Engineer: The target is small ribosomal subunit protein bS6 from Spirochaetaceae.

Target sequence: MRTYEAACVFKAEEEKYQASREEVLKVLKELGAESIKEHDMAVRTLAYQIEGELQAHYLVFEFKMDPASAHQIEDRVKYFDDLLRILVTRQDD

Starting minibinder: NNYPDVPDDELLQMSPEEAALRIVYGAGSADQALEKYLRVAKEMRKRSPEAARELLLAFADPLFPRFLQ

Co-folded model of the target and the binder:
């Protein structure tokens, strides 16, 4: 088990943000994430549009997960329409 | 030179947003930027987990296309 952070860029519309946030959270749980924490980084204005969006809701998930499972996160969420970007990084020593 | 390679110890003294800009635009490649980000973020997290999250967010931001797929 290692500590990871997943930086997520969601569509800013509240209903889309909440639904896609729940979808990502479900994937993390299915992959065996433990001690999940959410750090709400708020809606921010984009300098460049992503899929027609001028704003996005930024959220960082912090969790513990087996490295082999963590490598699957990006593939599991890549077709989520309301998740504009994701970056998963390992944060422990 | 607008984008010099900044030593890690100087980056740790900057705001996370400024550090992210210096890492991204000072690197010669996306791989170099990511490697330096990971190294700096690890040290920054020891002092302030909040600062390290702001640094991570800056690299996830579409303003840094070197990390977009």

Analyst: Every structure and outcome here is computed, and none is measured.

Engineer: What does valine in place of the binder's Arg53 do?

Analyst: It comes out behind the parent, our best design so far, in the prediction. This swaps a long, charged side chain in helix 4 for a short, branched one, but neither design docks reliably, so contacts can't explain the result.

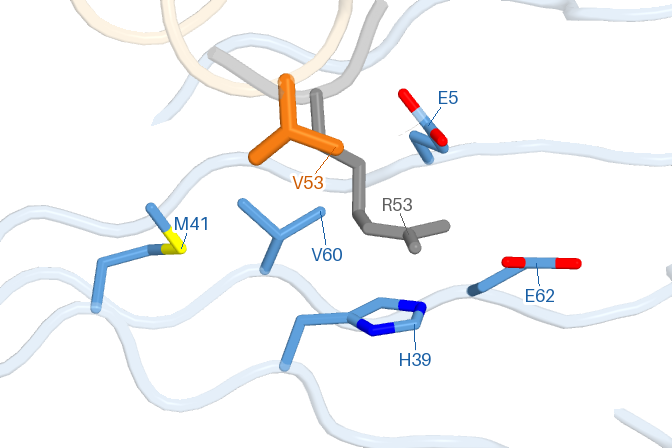
Valine in place of Arg53, with target Glu5, His39, Met41, Val60 and Glu62; close-ups show the old side chain in gray, the new in orange and target residues in blue. Here and below, any dashes link polar atoms that lie close in one sampled model; some don't hold up in repeat predictions, and the text doesn't count them.

Engineer: And glutamine in place of Arg53?

Analyst: A predicted loss. Glutamine keeps polarity and much of the length without the charge, and the binder's placement stays uncertain.

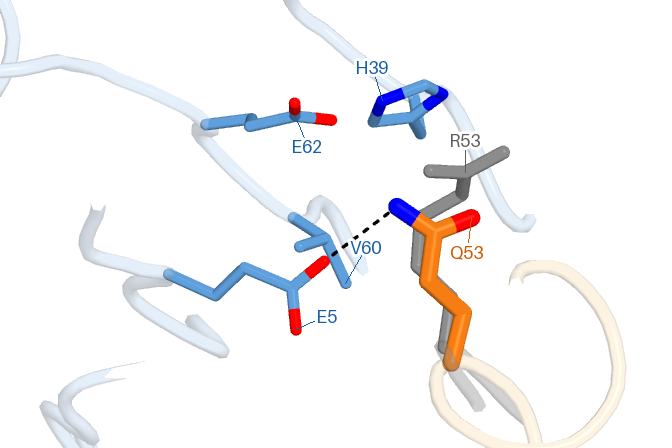
Glutamine in place of Arg53, with target Glu5, His39, Val60 and Glu62.

Engineer: What about tyrosine in place of Leu57, also in helix 4?

Analyst: That scores below the parent. The aromatic ring adds bulk, but there is no dependable interface against which to judge its fit.

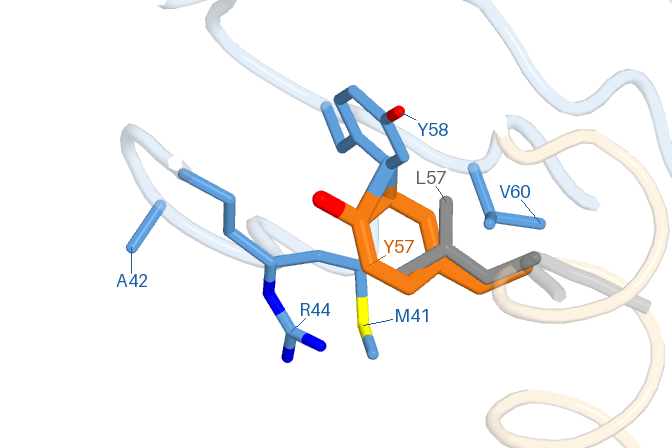
Tyrosine in place of Leu57, with target Met41, Ala42, Arg44, Tyr58 and Val60.

Engineer: In helix 3, how does alanine in place of Arg45 fare?

Analyst: The predicted effect is negative. Both reach and charge are removed, though with the docking unresolved I can't name a lost partner.

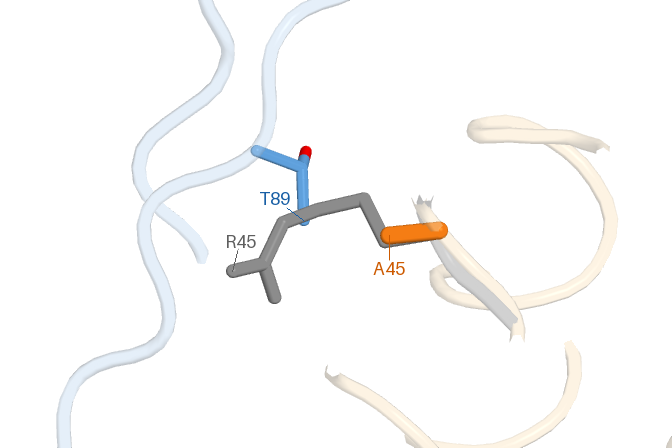
Alanine in place of Arg45, with target Thr89 and the old binder laid onto the new pose.

Engineer: Suppose we combine glutamate in place of Pro4, alanine in place of Gly26, lysine in place of Ala60 and alanine in place of Pro62?

Analyst: That design is expected to be a weaker binder. The changes span a loop, helix 2 and helix 4. It finds no clear seat on the target, and their effects can't be separated.

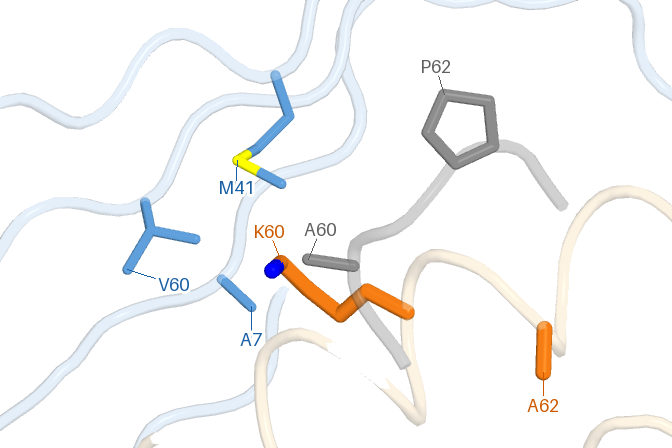
Lysine in place of Ala60 and alanine in place of Pro62, with target Ala7, Met41 and Val60 and the old binder laid onto the new pose.

Engineer: What happens with serine in place of Arg53?

Analyst: It falls behind in the prediction, again without a trustworthy pose. Small and polar does not improve on arginine here, just as valine and glutamine don't.

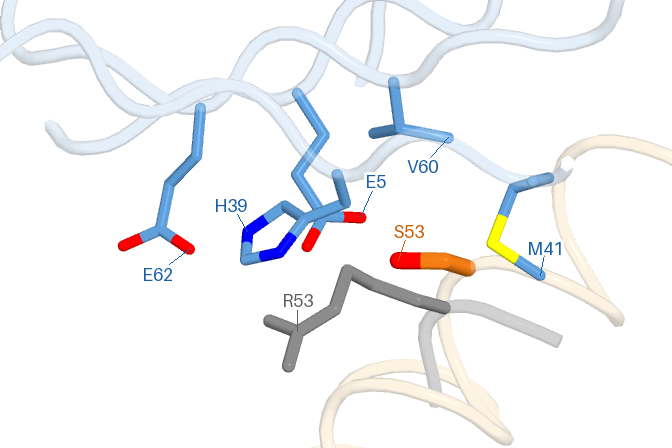
Serine in place of Arg53, with target Glu5, His39, Met41, Val60 and Glu62.

Engineer: And methionine in place of Arg45?

Analyst: A predicted loss. Methionine is long and flexible but neutral, which hints that length alone can't replace arginine. The docking is too uncertain to confirm that.

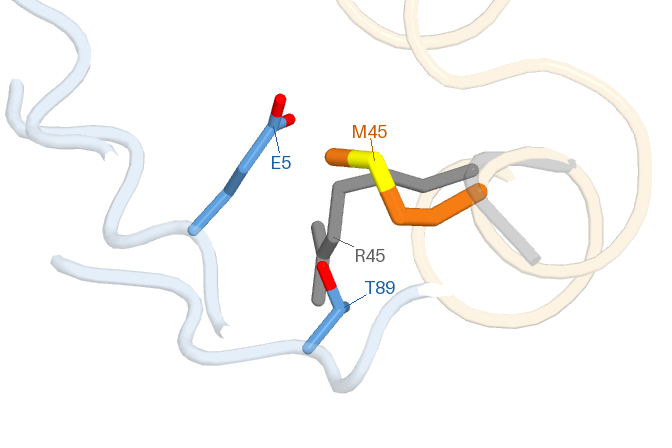
Methionine in place of Arg45, with target Glu5 and Thr89 and the old binder laid onto the new pose.

Engineer: How about glutamine in place of Arg45, glycine in place of Lys46, aspartate in place of Arg53 and leucine in place of Phe59, together?

Analyst: The combination scores below the parent. It strips positive charge from helices 3 and 4 and adds a glycine, which tends to loosen helices. The pose remains unsettled, and no single change can be blamed.

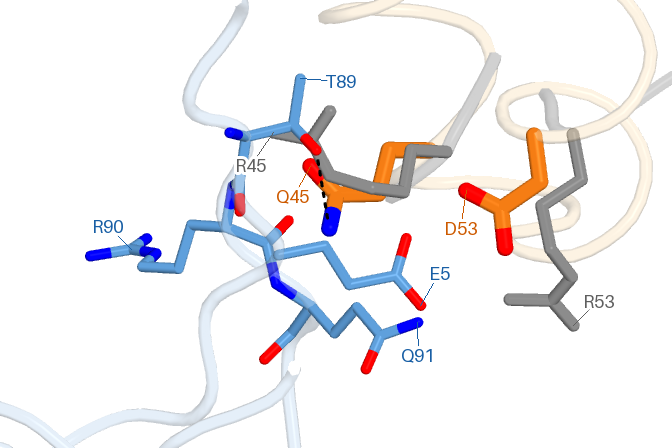
Glutamine in place of Arg45 and aspartate in place of Arg53, with target Glu5, Thr89, Arg90 and Gln91 and the old binder laid onto the new pose.

Engineer: What does arginine in place of Leu38 do?

Analyst: It brings a large predicted gain and becomes the parent. The binder now has a defined pose, yet this helix 3 arginine only grazes the target's Arg90. So light a contact doesn't explain the gain. Perhaps removing an exposed hydrophobic side chain discourages competing orientations.

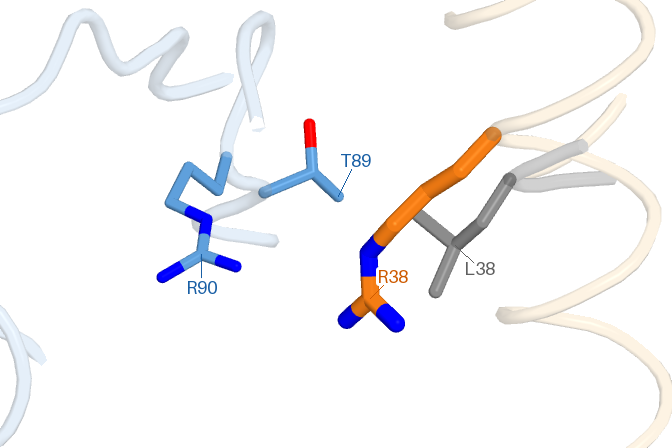
Arginine in place of Leu38, with target Thr89 and Arg90.

Engineer: With Arg38 carried forward, what about arginine in place of Pro65?

Analyst: The prediction is essentially level, so the parent stays. Either residue at this helix 4 position rests against Tyr48 in a target loop. The binder's Asp61 loses its hydrogen bond and packing with target Tyr58, at no evident net cost.

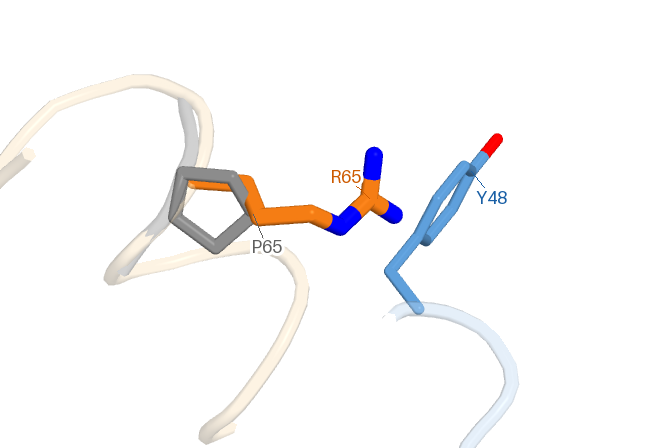
Arginine in place of Pro65, with target Tyr48.

Engineer: And histidine in place of Leu56?

Analyst: It comes out far behind in the prediction. In the parent, this helix 4 leucine nestles against Glu5, Ala7 and Val60 on the target's strands. With histidine, the defined pose disappears. A rigid, polar ring probably suits that largely nonpolar patch poorly.

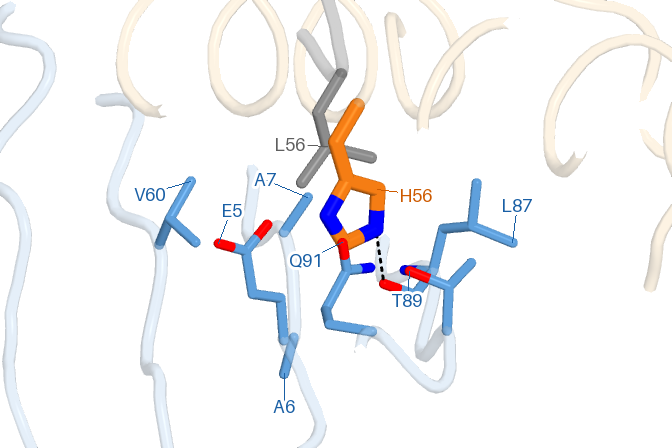
Histidine in place of Leu56, with target Glu5, Ala6, Ala7, Val60, Leu87, Thr89 and Gln91.

Engineer: What of phenylalanine in place of Tyr37, in helix 3?

Analyst: The predicted effect is strongly negative. Both rings lean on target Thr89, while the binder's Arg53 loses touch with target Met41. Only a hydroxyl is removed, so it seems to matter, perhaps in positioning the helices, though the contacts don't show how.

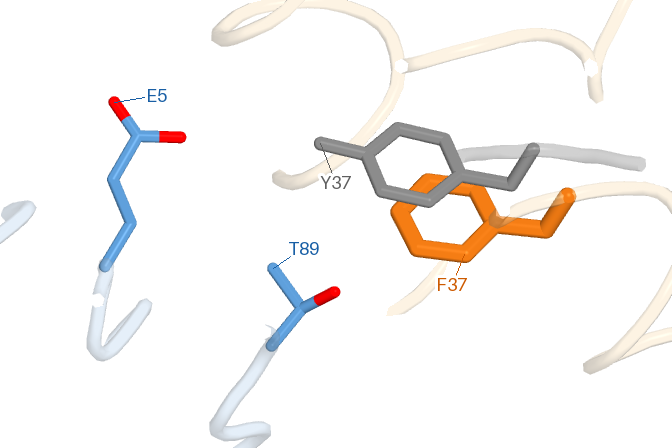
Phenylalanine in place of Tyr37, with target Glu5 and Thr89.

Engineer: How does valine in place of Ala60 fare?

Analyst: It scores above the parent and is carried forward. Like alanine, it meets target Leu87 from helix 4, and now the binder's Leu34 reaches Leu87 too. The extra methyl groups plausibly make a snugger hydrophobic cluster around that strand residue.

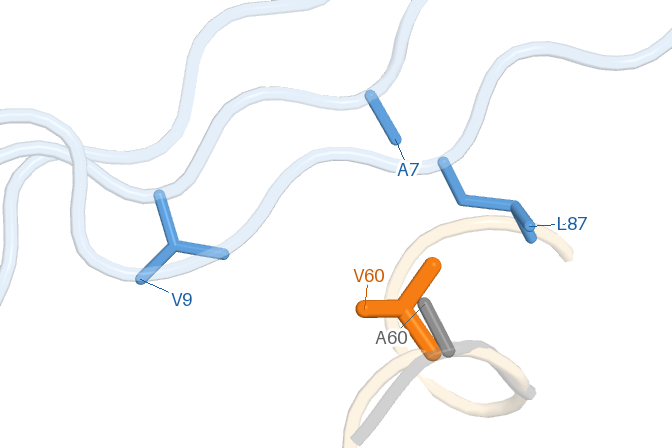
Valine in place of Ala60, with target Ala7, Val9 and Leu87.

Engineer: What if we combine alanine in place of Arg45, methionine in place of Leu56, tyrosine in place of Phe59 and asparagine in place of Asp61?

Analyst: That is expected to be a much weaker binder, and it no longer docks convincingly. In the parent, Arg45 forms a salt bridge with target Glu5, and lies along target Gln91 while hydrogen bonding to its backbone. Alanine can do none of that.

Leu56 covers the target's Glu5, Ala7 and Val60, and Phe59 presses on its Leu87. Asp61 hydrogen bonds through its backbone to target Tyr48, and both touches and hydrogen bonds to target Tyr58. With all these positions altered together, I can't apportion the loss.

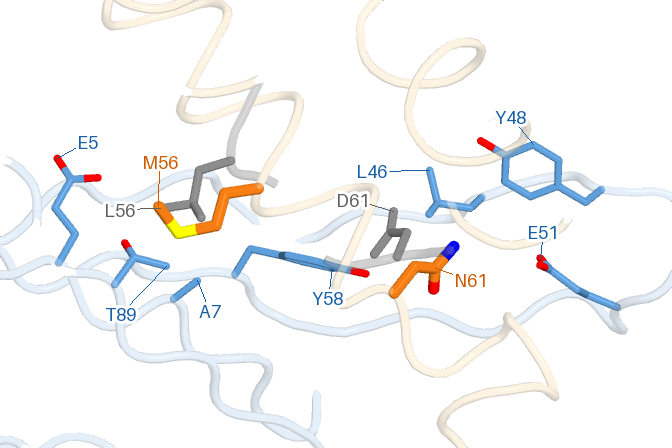
Methionine in place of Leu56 and asparagine in place of Asp61, with target Glu5, Ala7, Leu46, Tyr48, Glu51, Tyr58 and Thr89.

Engineer: And isoleucine in place of Phe64?

Analyst: A large predicted loss. Both side chains contact target Arg85 from helix 4, so the partner is unchanged. A flat aromatic ring may cover arginine better than a branched aliphatic group can, but that is an inference.

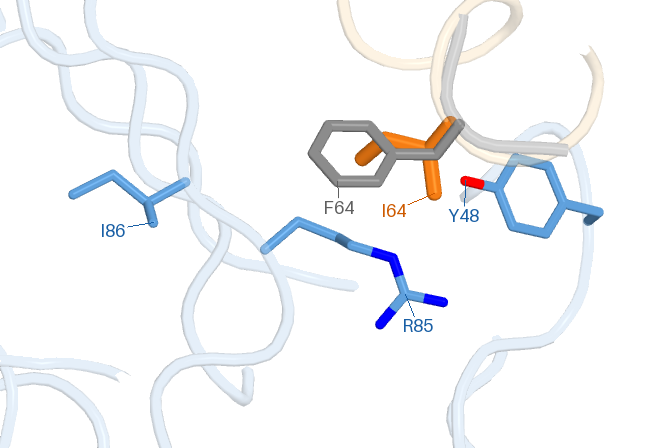
Isoleucine in place of Phe64, with target Tyr48, Arg85 and Ile86.

Engineer: What does tryptophan in place of Arg38 do?

Analyst: It scores far below the parent. In this parent, Arg38 hydrogen bonds to the backbone of target Arg90, despite the nearby like charge. Tryptophan lies against Arg90 but loses that bond. Since leucine also does poorly, this position appears to prefer a flexible polar donor to hydrophobic bulk.

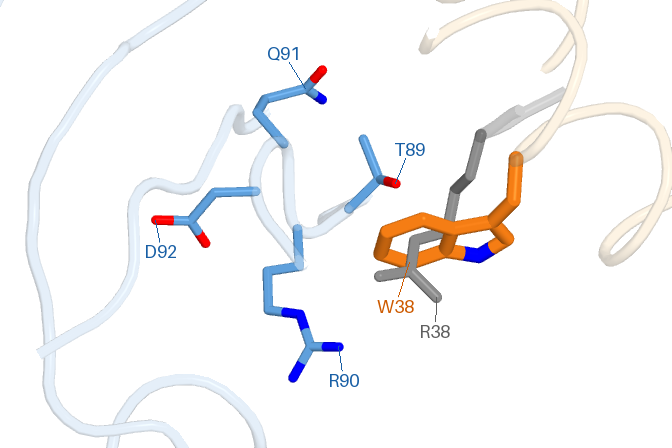
Tryptophan in place of Arg38, with target Thr89, Arg90, Gln91 and Asp92.

Engineer: How about threonine in place of Arg53?

Analyst: The predicted effect is negative. Arginine spans target His39 and Met41, whereas threonine keeps only Met41, although the binder's Leu57 picks up target Val60. Reach may be what counts, since every replacement tried here is shorter than arginine.

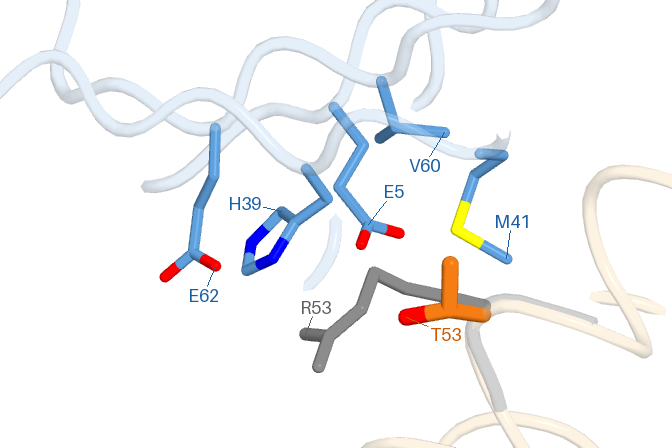
Threonine in place of Arg53, with target Glu5, His39, Met41, Val60 and Glu62.

Engineer: And arginine in place of Leu56?

Analyst: It lands far behind in the prediction. Leucine's fit against target Glu5, Ala7 and Val60 gives way to an uncertain pose. Glu5 might look like a partner for a positive charge, but, as with histidine, a bulky polar group beside Ala7 and Val60 is probably too costly.

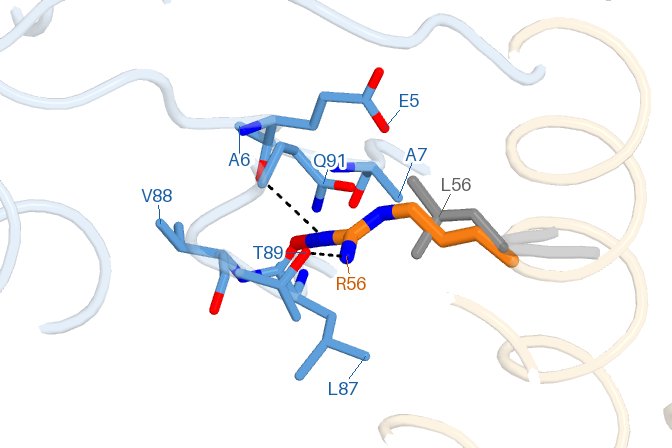
Arginine in place of Leu56, with target Glu5, Ala6, Ala7, Leu87, Val88, Thr89 and Gln91.

Engineer: What about glutamate in place of Asp9, histidine in place of Arg22, isoleucine in place of Leu57 and arginine in place of Pro65, all at once?

Analyst: The design comes out ahead in the prediction and becomes the parent. Positions 9 and 22, in helices 1 and 2, have no lasting target contact before or after. Ile57 keeps leucine's contacts with target Met41 and Tyr58 and adds Arg44. Arg65 sits against target Tyr48 as proline does, and the binder's Asp61 loses its hydrogen bond to Tyr58.

Arg65 alone makes little difference in an earlier parent, and Ile57's wider contact is suggestive, but the gain belongs to the whole set.

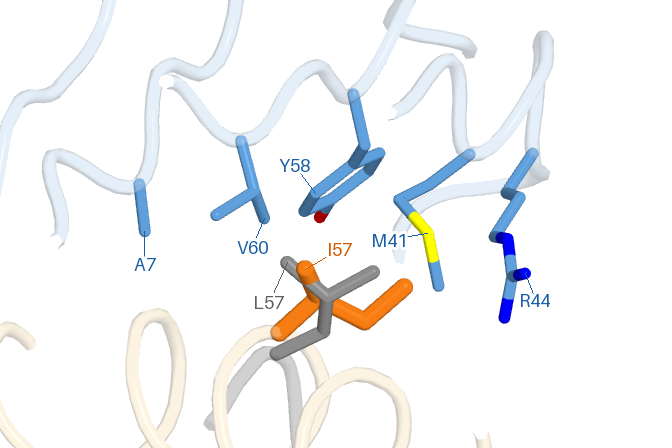
Isoleucine in place of Leu57, with target Ala7, Met41, Arg44, Tyr58 and Val60.

Engineer: Which design is best overall?

Analyst: That last one, carrying Glu9, His22, Arg38, Ile57, Val60 and Arg65. It is expected to be a much stronger binder than the start, and its modelled interface is well defined.

Final sequence: NNYPDVPDEELLQMSPEEAALHIVYGAGSADQALEKYRRVAKEMRKRSPEAARELLIAFVDPLFRRFLQ

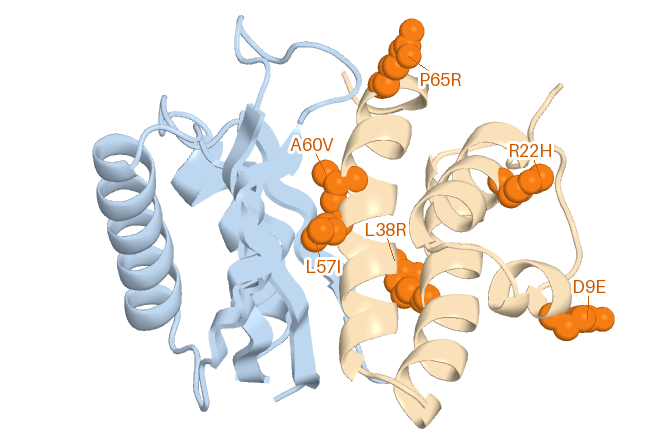
The final complex, with the target in pale blue, the binder in pale orange and side chains that differ from the start as orange spheres.

Engineer: So what does this target want from a binder?

Analyst: The predictions favor hydrophobic side chains from helices 3 and 4 laid across its strands. The binder's Leu34, Phe59, Val60 and Leu63 gather around target Leu87, with valine preferred to alanine at 60. Leu56 covers target Glu5, Ala7 and Val60, and Ile57 meets target Met41, Arg44 and Tyr58. Aromatics are favored at binder Tyr37, against target Thr89, and binder Phe64, against target Arg85 and Ile86.

Around that core, they favor long, charged residues. The binder's Arg45, Lys42 and Glu54 form salt bridges with the target's Glu5, Asp93 and Arg44, respectively. Binder Arg53 stretches across target His39, Met41 and Val60, while Arg65 meets target Tyr48 much as proline does. Arginine is also favored at binder position 38, although it has no steady contact in the final model.

On the binder, the predictions argue against bulky polar residues at 56, leucine or tryptophan at 38, shortening Arg45 or Arg53, and removing Tyr37's hydroxyl or Phe64's ring.